A surface that mixes greasy strands with acidic loops poses a chemical problem. A binder must cover the hydrocarbon without stranding nearby charges, which are costly to pull out of water. Here the surface belongs to a DUF4348 domain-containing protein from Prevotellaceae, and the binder is a nanobody. All structures and outcomes below are a model's predictions, with nothing measured in the lab.

Target: MTGKTTFYDFFKKFASDSCFQRKHILFPLKIIYEGYDYEETDSILHISKSDWIYTNFNDSIIDGQKIMLKVDTMTHTVILKGYDSGIYMKYLFKTDKRSWILFQIDDYSN

Starting nanobody: QVQLVESGGGLVQAGGSLRLSCAASGITLSRYYNGWYRQAPGKERELVAGINPGDGNTYYADSVKGRFTISRDNAKNTVYLQMNSLKPEDTAVYYCAAGRTSIRVPLYWGQGTQVTVSS

This is the structural model for those sequences.
């Protein structure tokens, strides 16, 4: 690898290599999402390394839901959208030691 | 405080059956996606079966479809996994989980219950 790994090249490996994926996540991982119900306040949650579920971003169906993936190399963001569901999640990455790290998930799903 | 407590694991011969239970306190399970996940030694934790909030639509991994059934008893705030025709490859720690979306990281986990299927 050069001293400058592009986000696109990084994400190709991140998307489907479970060891690499786990090593490039900032734990505890921050998740920001809209409340599920009117009783919910905005929630900022953190998940631990042991609770992370490997996600193969190349799969077109995740947990029984048909999804579309969009990689935004300008904002270093990976977007999951549901075809016929309210799924809408953004995975936010930043540079880390000449590579990249997932540091936050914004969940807009409804 | 939210608690998910699994029970019903154990040792069973191949072809046998087990029923797992997950009793919840601190949340109303029917308002959350509920799932059963499993993890064998050296493997990633994987979703086995899921049940959606509200209407209770279900999802199953291909490896268990037709053999496992997820269900929920809202009055008891409990979710179940009926496991039939068990195979040695079903051996794993099984975890109950609850989350806000059907394909997102679960928010709450139980402690896990061991299922061991001997040949």
């Amino acid at each position: 690898m050069t001293g400058k790994t592009t986000f696109y090249d990084f994400f190709k490996k991140f998307a489907s290599d479970s060891c690499f994926q786990r090593k490039h996540i900032l734990f505890p991982l921050k998740i920001i999402y809209e409340g599920y119900d009117y009783e919910e306040t905005d929630s900022i949650l953190h998940i631990s390394k042991s609770d992370w579920i490997y996600t193969n971003f190349n799969d077109s169906i995740i947990d029984g839901q048909k999804i579309m993936l969009k990689v935004d190399t300008m904002t270093h963001t990976v977007i999951l959208k549901g075809y016929d569901s309210g799924i809408y999640m953004k995975y936010l990455f930043k540079t880390d030691k000449r590579s990249w790290i997932l540091f936050q998930i914004d969940d807009y799903s409804n | 405080q939210v608690q998910l407590v699994e029970s019903g694991g154990g040792l069973v011969q191949a072809g046998g059956s087990l029923r797992l239970s997950c009793a919840a306190s601190g949340i109303t399970l029917s308002r959350y996606y509920n799932g059963w996940y499993r993890q064998a030694p050296g493997k990633e934790r994987e979703l086995v079966a899921g049940i959606n909030p509200g209407d209770g639509n279900t999802y199953y991994a291909d490896s268990v479809k037709g053999r496992f059934t997820i269900s929920r008893d809202n009055a008891k705030n409990t979710v179940y996994l009926q496991m039939n025709s068990l195979k040695p490859e079903d051996t794993a720690v099984y975890y109950c989980a609850a989350g806000r979306t059907s394909i997102r990281v679960p928010l709450y986990w139980g402690q896990g219950t061991q299922v061991t299927v001997s040949s």

Numbering runs sequentially along each chain, without an antibody scheme. Changes are always in the nanobody, and target residues are labelled as such. Each variant is built on the baseline, the best design so far. The first baseline is the starting nanobody, which the model cannot place reliably.

## Variant 1

Y32S/L107F leaves predicted affinity about the same. CDR1 loses an aromatic ring and CDR3 gains one, but the pose remains uncertain, so there are no contacts to interpret.

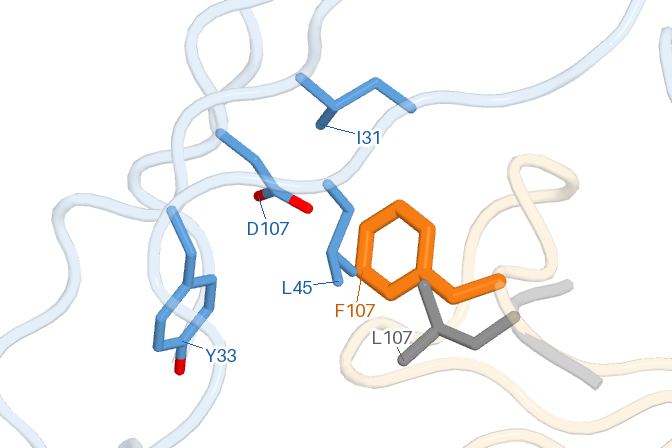
L107F near target I31, Y33, L45 and D107, with the old side chain in gray, the new in orange and the target in blue. Throughout, dashed lines are the polar contacts of just the one model drawn; only those that persist from model to model count as bonds in the text.

## Variant 2

R31I/S102T is predicted to impair binding. It removes a CDR1 charge and adds a methyl group in CDR3. With neither design reliably placed, the cause is unclear.

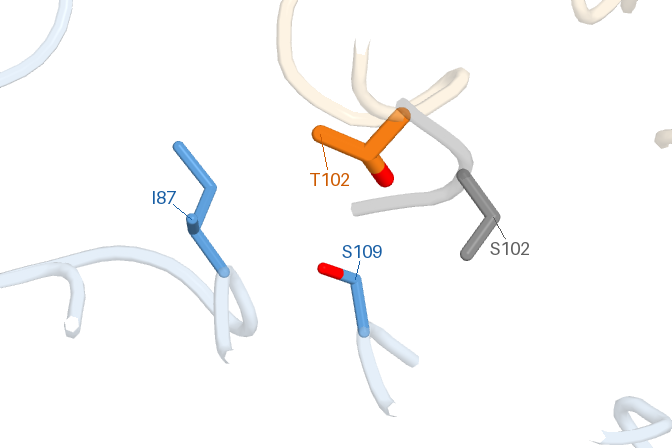
S102T near target I87 and S109, with the old binder laid onto the new pose.

## Variant 3

S102G/R104Y is less likely to bind, by the model. CDR3 gives up a hydroxyl and trades a charge for a ring, again with no dependable pose to explain the result.

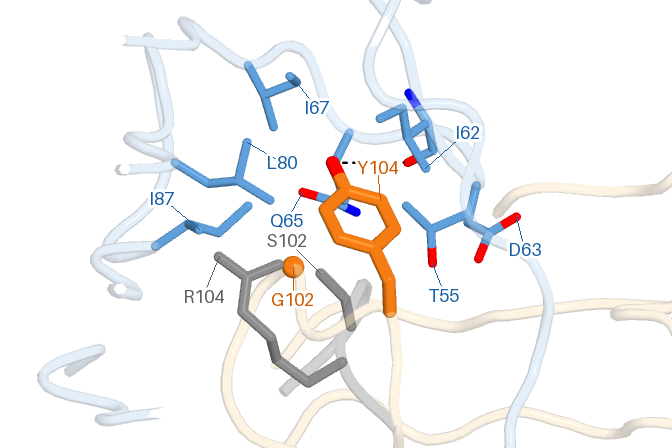
R104Y and S102G near target T55, I62, D63 and Q65.

## Variant 4

V105L/P106V/Y108W, all in CDR3, is predicted to stabilize the complex and becomes the baseline. A credible pose emerges, with L105 against target I31, M89 and D107. V106 grazes target L45 and I53, while W108 has no consistent partner. Leucine's extra reach may help it settle into the greasy strands, though removing proline also frees the backbone.

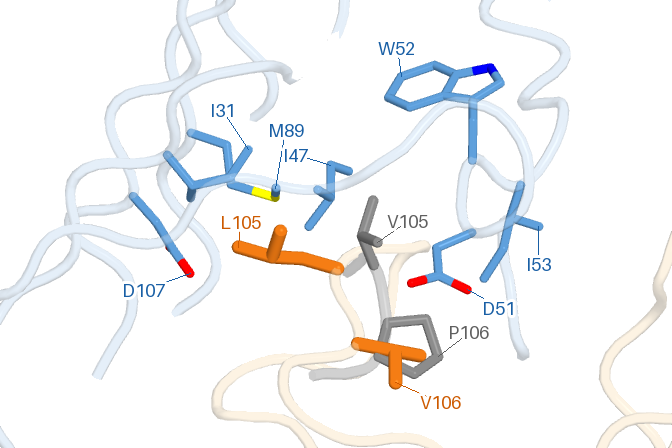
V105L and P106V near target I31, I47, I53, M89 and D107.

## Variant 5

With S102M/R104S/L107I, predicted affinity holds level and the baseline stays. R104 had lain along target I53, T55 and I62 and formed a salt bridge with target D63; serine only brushes that area. M102 makes little contact, and I107 trades target Y33 for T41. New contacts, including Y32 with target E40 and R100 with target Y38, may offset the lost bridge.

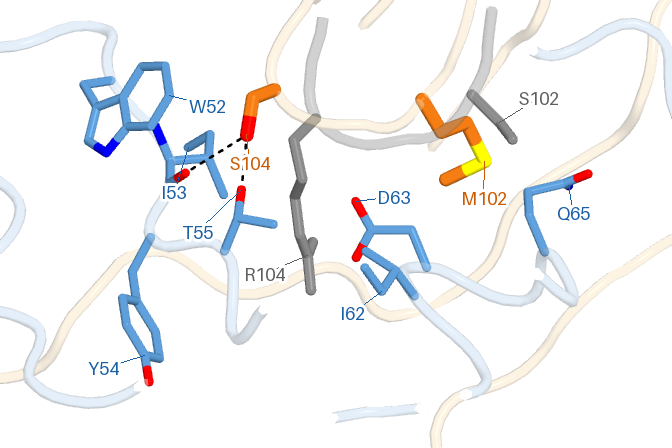
R104S and S102M near target I53, T55, I62 and D63.

## Variant 6

R31Y/N52Y is predicted to improve binding, and both changes carry forward. In CDR1, position 31 exchanges a salt bridge with target D37 for contact with target Y36. In CDR2, asparagine hardly reached target Q65, whereas tyrosine rests against it and forms a hydrogen bond. R104 also gains a hydrogen bond to the backbone of target Y54, so the benefit may be spread across the interface.

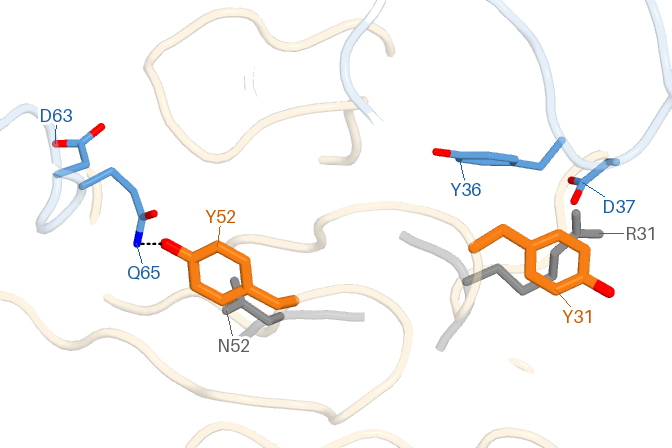
R31Y and N52Y near target Y36, D37 and Q65.

## Variant 7

For Y32F/Y52Q, predicted affinity is higher, making this the baseline. The contacts do not explain why: F32 loses tyrosine's contact with target Y36, and Q52 drops the hydrogen bond to target Q65. That bond is apparently dispensable.

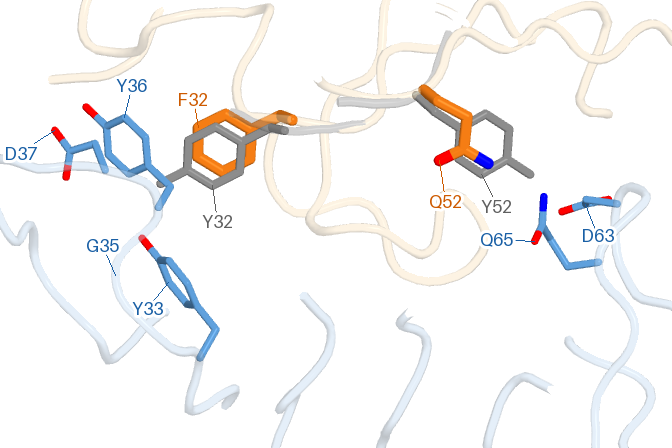
Y32F and Y52Q near target Y36, D37 and Q65.

## Variant 8

I27F/Y31F/R100W is predicted to destabilize the complex severely, and the pose becomes unreliable. I27 had no lasting contact, while Y31 lay against target Y36, D37 and Y38. R100, in CDR3, touched target Y33 and D107 and hydrogen-bonded to the backbone of target E34 and S109. Tryptophan cannot mimic arginine's flexible reach and multiple donors, making that change a plausible cause.

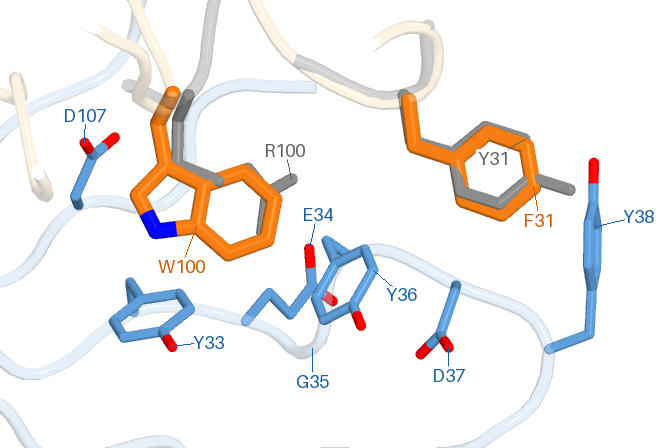
R100W and Y31F near target Y33, E34, Y36 and D37, with the variant laid onto the earlier design's pose.

## Variant 9

Y59S/R100H/W108Y is far less likely to bind, by the model, which can no longer place it. Serine removes the CDR2 ring covering target D63 and G64, and tyrosine shrinks the ring touching target Y33. Histidine is shorter than arginine and mostly neutral. Suspicion again falls on losing R100, though the other changes could contribute.

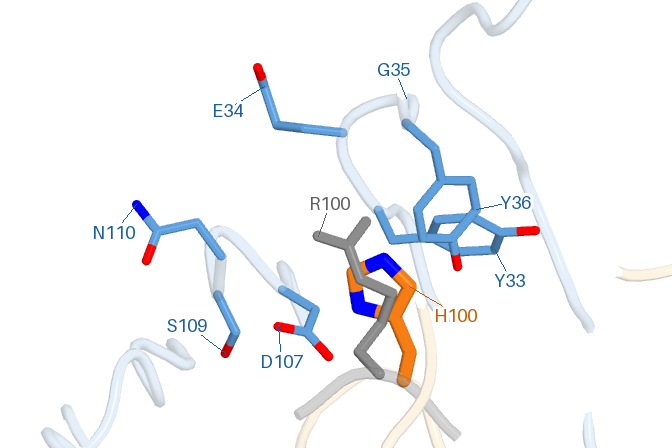
R100H near target Y33, E34, D107 and S109.

## Variant 10

Y33N/V106G sharply lowers predicted affinity and leaves the pose uncertain. Contacts offer little explanation, since the nanobody's Y33 had no regular partner and V106 only skimmed target I47. These residues may instead support the shape of the binding loops, which glycine could loosen.

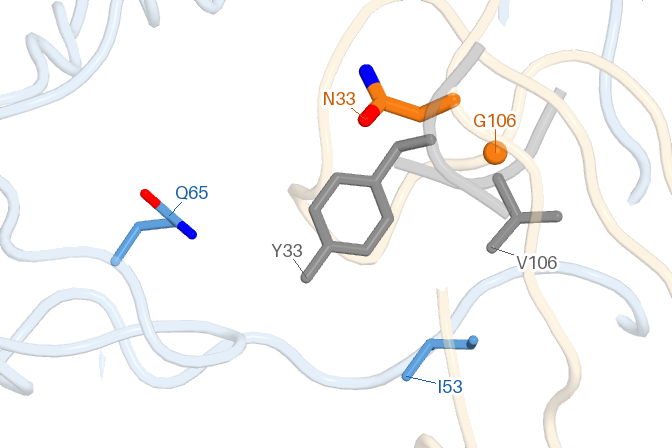
V106G and Y33N near target I53 and Q65.

## Variant 11

G26P/V106F is predicted to impair binding. Neither new residue holds a target contact, and valine's light touch on target I47 disappears. L105 also loses target D107, and framework W109 loses its hydrogen bond to the backbone of target D51. A bulky ring at 106 may displace its neighbours, or proline may strain CDR1.

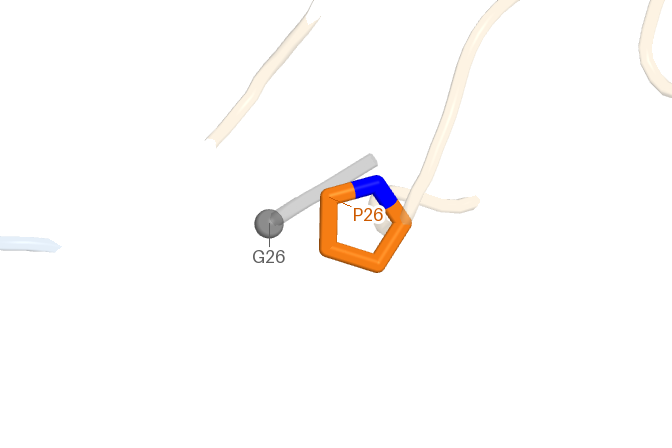
G26P, with no target residue close enough to be drawn.

## Variant 12

Y31R/F32Y/L107E is more likely to bind, by the model, and takes over as baseline. R31 keeps contact with target Y38 and forms a salt bridge with target E40. Y32, where phenylalanine had no partner, meets target Y38 and T41 and hydrogen-bonds to target E40. A cation and a hydroxyl are natural matches for this acidic loop.

In CDR3, E107 retains target Y33 but lets go of target L45. R100 shifts its hydrogen bonds to target T41 and the backbone of target D42.

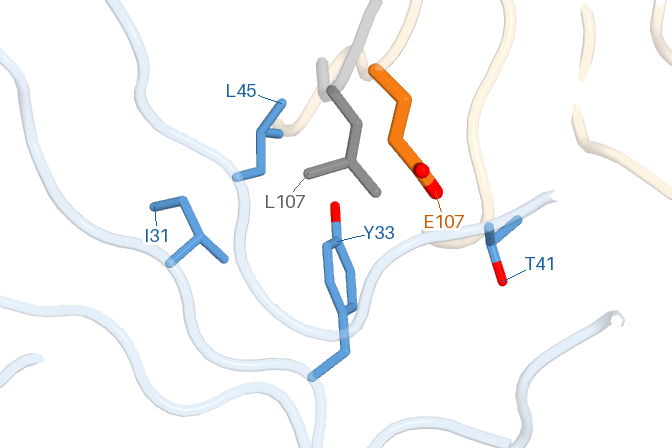
L107E near target I31, Y33, T41 and L45.

## Variant 13

Predicted affinity under Q52N/L105V/E107L is lower. Position 52 still just grazes target Q65. L107 adds contacts with target I31 and L45, but the shorter V105 loses target I105. In CDR1, R31 and Y32 leave target Y38, and Y32 loses its bond to target E40. Extra hydrophobic contact at 107 seems not to cover these losses.

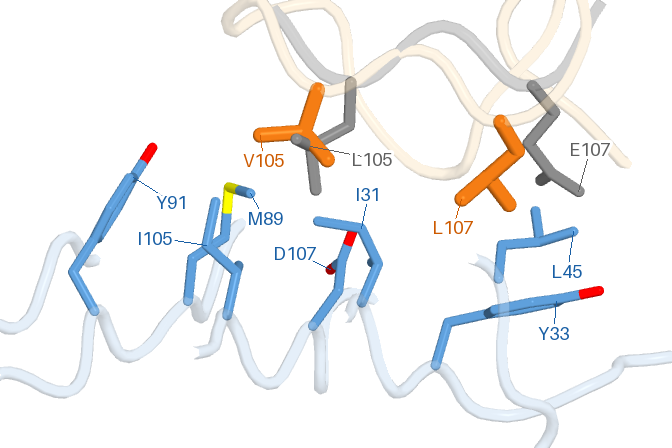
L105V and E107L near target I31, Y33, L45, M89 and I105.

## Variant 14

I27Y/Y32H/Y59H is predicted to destabilize the complex. Y27 loses isoleucine's contact with target E40, and H32 loses tyrosine's hold on target Y38, E40 and T41. H59 still covers target D63 and G64. The visible losses are in CDR1, suggesting that its looser grip contributes.

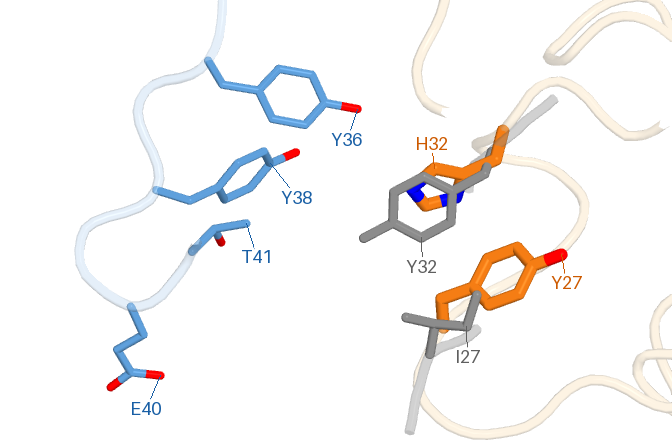
Y32H and I27Y near target Y38, E40 and T41.

## Variant 15

P53S/G99Y/I103L is predicted to improve binding and becomes the baseline. Neither S53 in CDR2 nor Y99 in CDR3 makes steady contact, though either could affect loop shape. Position 103 keeps target I62, I87 and M89 while exchanging the polar target D63 and Q65 for target I67. These greasier surroundings probably suit leucine. L105 also picks up target I47, and framework E44 gains a hydrogen bond to target S18.

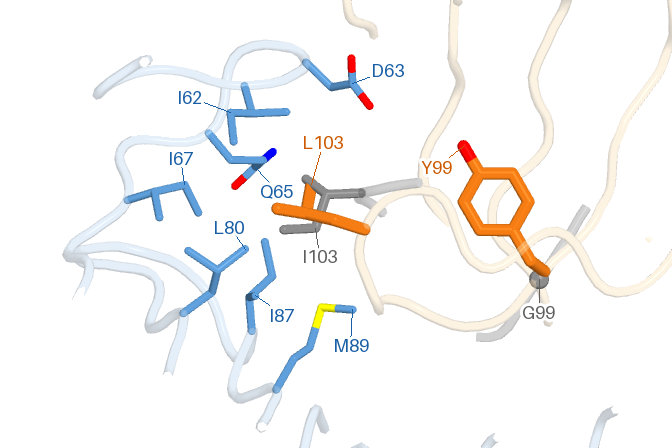
I103L and G99Y near target I62, I67, I87 and M89.

## Variant 16

S30E/Y32L/V106E brings a large fall in predicted affinity, with no trustworthy pose. Leucine cannot make Y32's hydrogen bond to target E40. S30 had no steady partner and V106 lightly touched target L45. Glutamates at these positions may be repelled by the acidic target or awkward beside its hydrophobic strands.

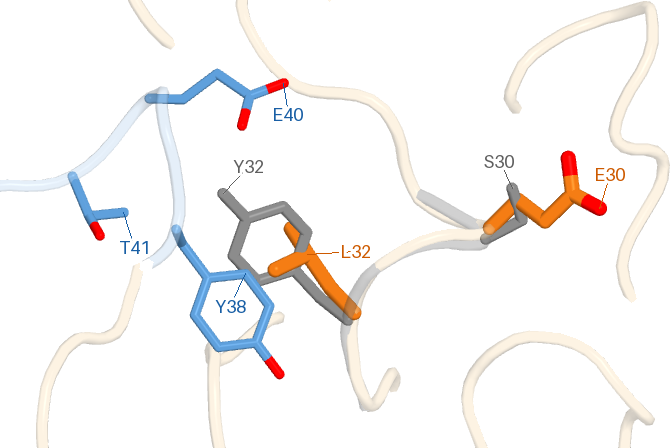
Y32L and S30E near target Y38, E40 and T41, with the variant laid onto the earlier design's pose.

## Variant 17

I27D/Y32R/L105V leaves predicted binding essentially unchanged, so the baseline stands. D27 and R32 lose their predecessors' contacts with the acidic loop. V105 keeps target I31 but loses target I47, M89, I105 and D107. New contacts from T101 to target G86, I87 and S109 may compensate. Neither Y32 nor L105 appears indispensable.

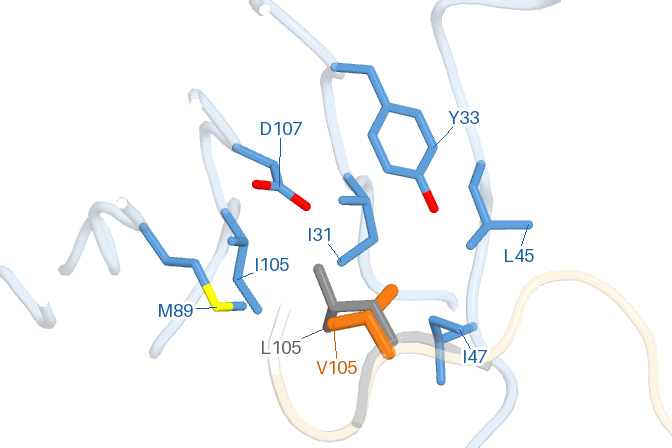
L105V near target I31, I47, M89, I105 and D107.

## Variant 18

S102L/L103I/L105K is predicted to impair binding greatly, and the model loses the pose. L102 cannot keep serine's hydrogen bond to target D107, and lysine puts a charge where leucine sat among target I31, I47, M89 and I105. Earlier baselines tolerated isoleucine at 103, and variant 5 tolerated methionine at 102, so the charge is the likeliest cause.

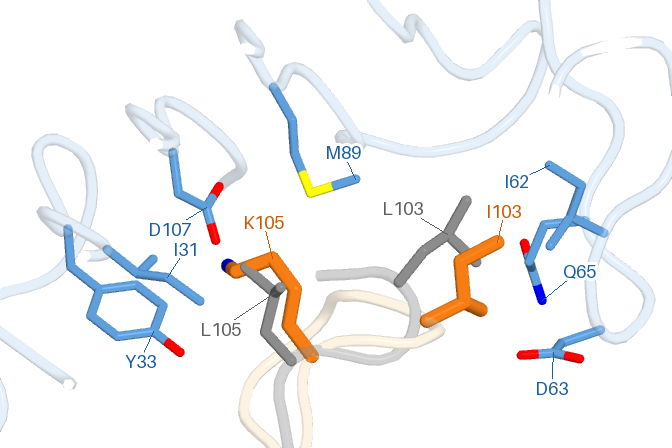
L103I and L105K near target I31, I62, M89 and D107.

## Variant 19

R31Q/Y59L is less likely to bind, by the model. Neutral glutamine gives up the salt bridge that R31 now makes with target E39. L59 keeps target D63 but misses target G64, where a flat ring may fit better. L105 also loses target I47.

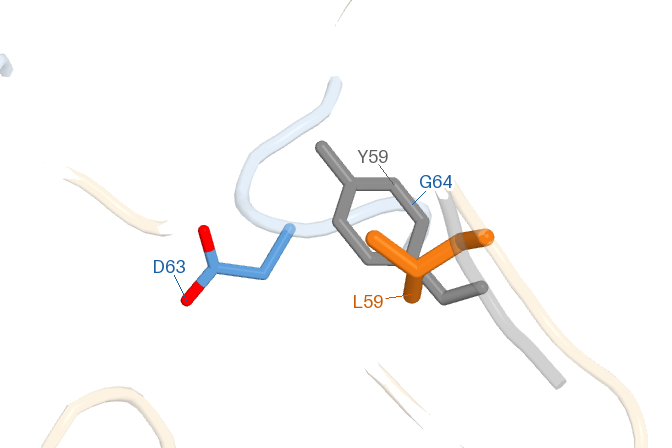
Y59L near target D63 and G64.

## What this target wants

The best design is variant 15, which has a confidently modelled interface and far higher predicted affinity than the start. It carries N52Q/P53S/G99Y/I103L/V105L/P106V/L107E/Y108W.

Final nanobody: QVQLVESGGGLVQAGGSLRLSCAASGITLSRYYNGWYRQAPGKERELVAGIQSGDGNTYYADSVKGRFTISRDNAKNTVYLQMNSLKPEDTAVYYCAAYRTSLRLVEWWGQGTQVTVSS

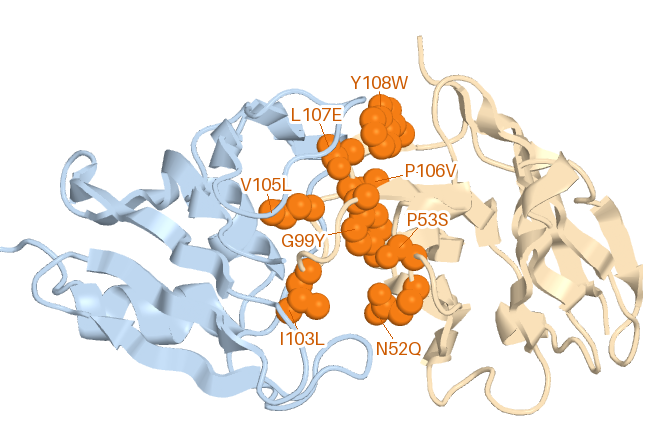
The final complex, with the target in pale blue, the binder in pale orange and side chains that differ from the start as orange spheres.

Changes always came in groups, so preferences at single positions are inferences. The predictions favor a hydrophobic centre in CDR3: L103 against target I62, I67, I87 and M89, and L105 against target I31, I47, M89 and I105. Valine at 105 can be tolerated, but a charge looks risky.

Around that centre they favor polar partners. R100 hydrogen-bonds to target T41 and the backbone of target D42, and both variants replacing it fare much worse. S102 bonds to target D107, and R104 pairs with target D63, although a variant lacking both holds level. R31 and Y32 suit the acidic loop at target E39 and E40, with some room for alternatives.

The predictions also favor keeping Y59 over target D63 and G64, and valine at 106 despite its slight contact. The framework contributes too, with E44 pairing with target R22, and Y37, R45 and W109 gathering around target I53. The changes to avoid, by these predictions, are replacing R100 or Y59, putting lysine at 105, and placing glycine, phenylalanine or glutamate at 106.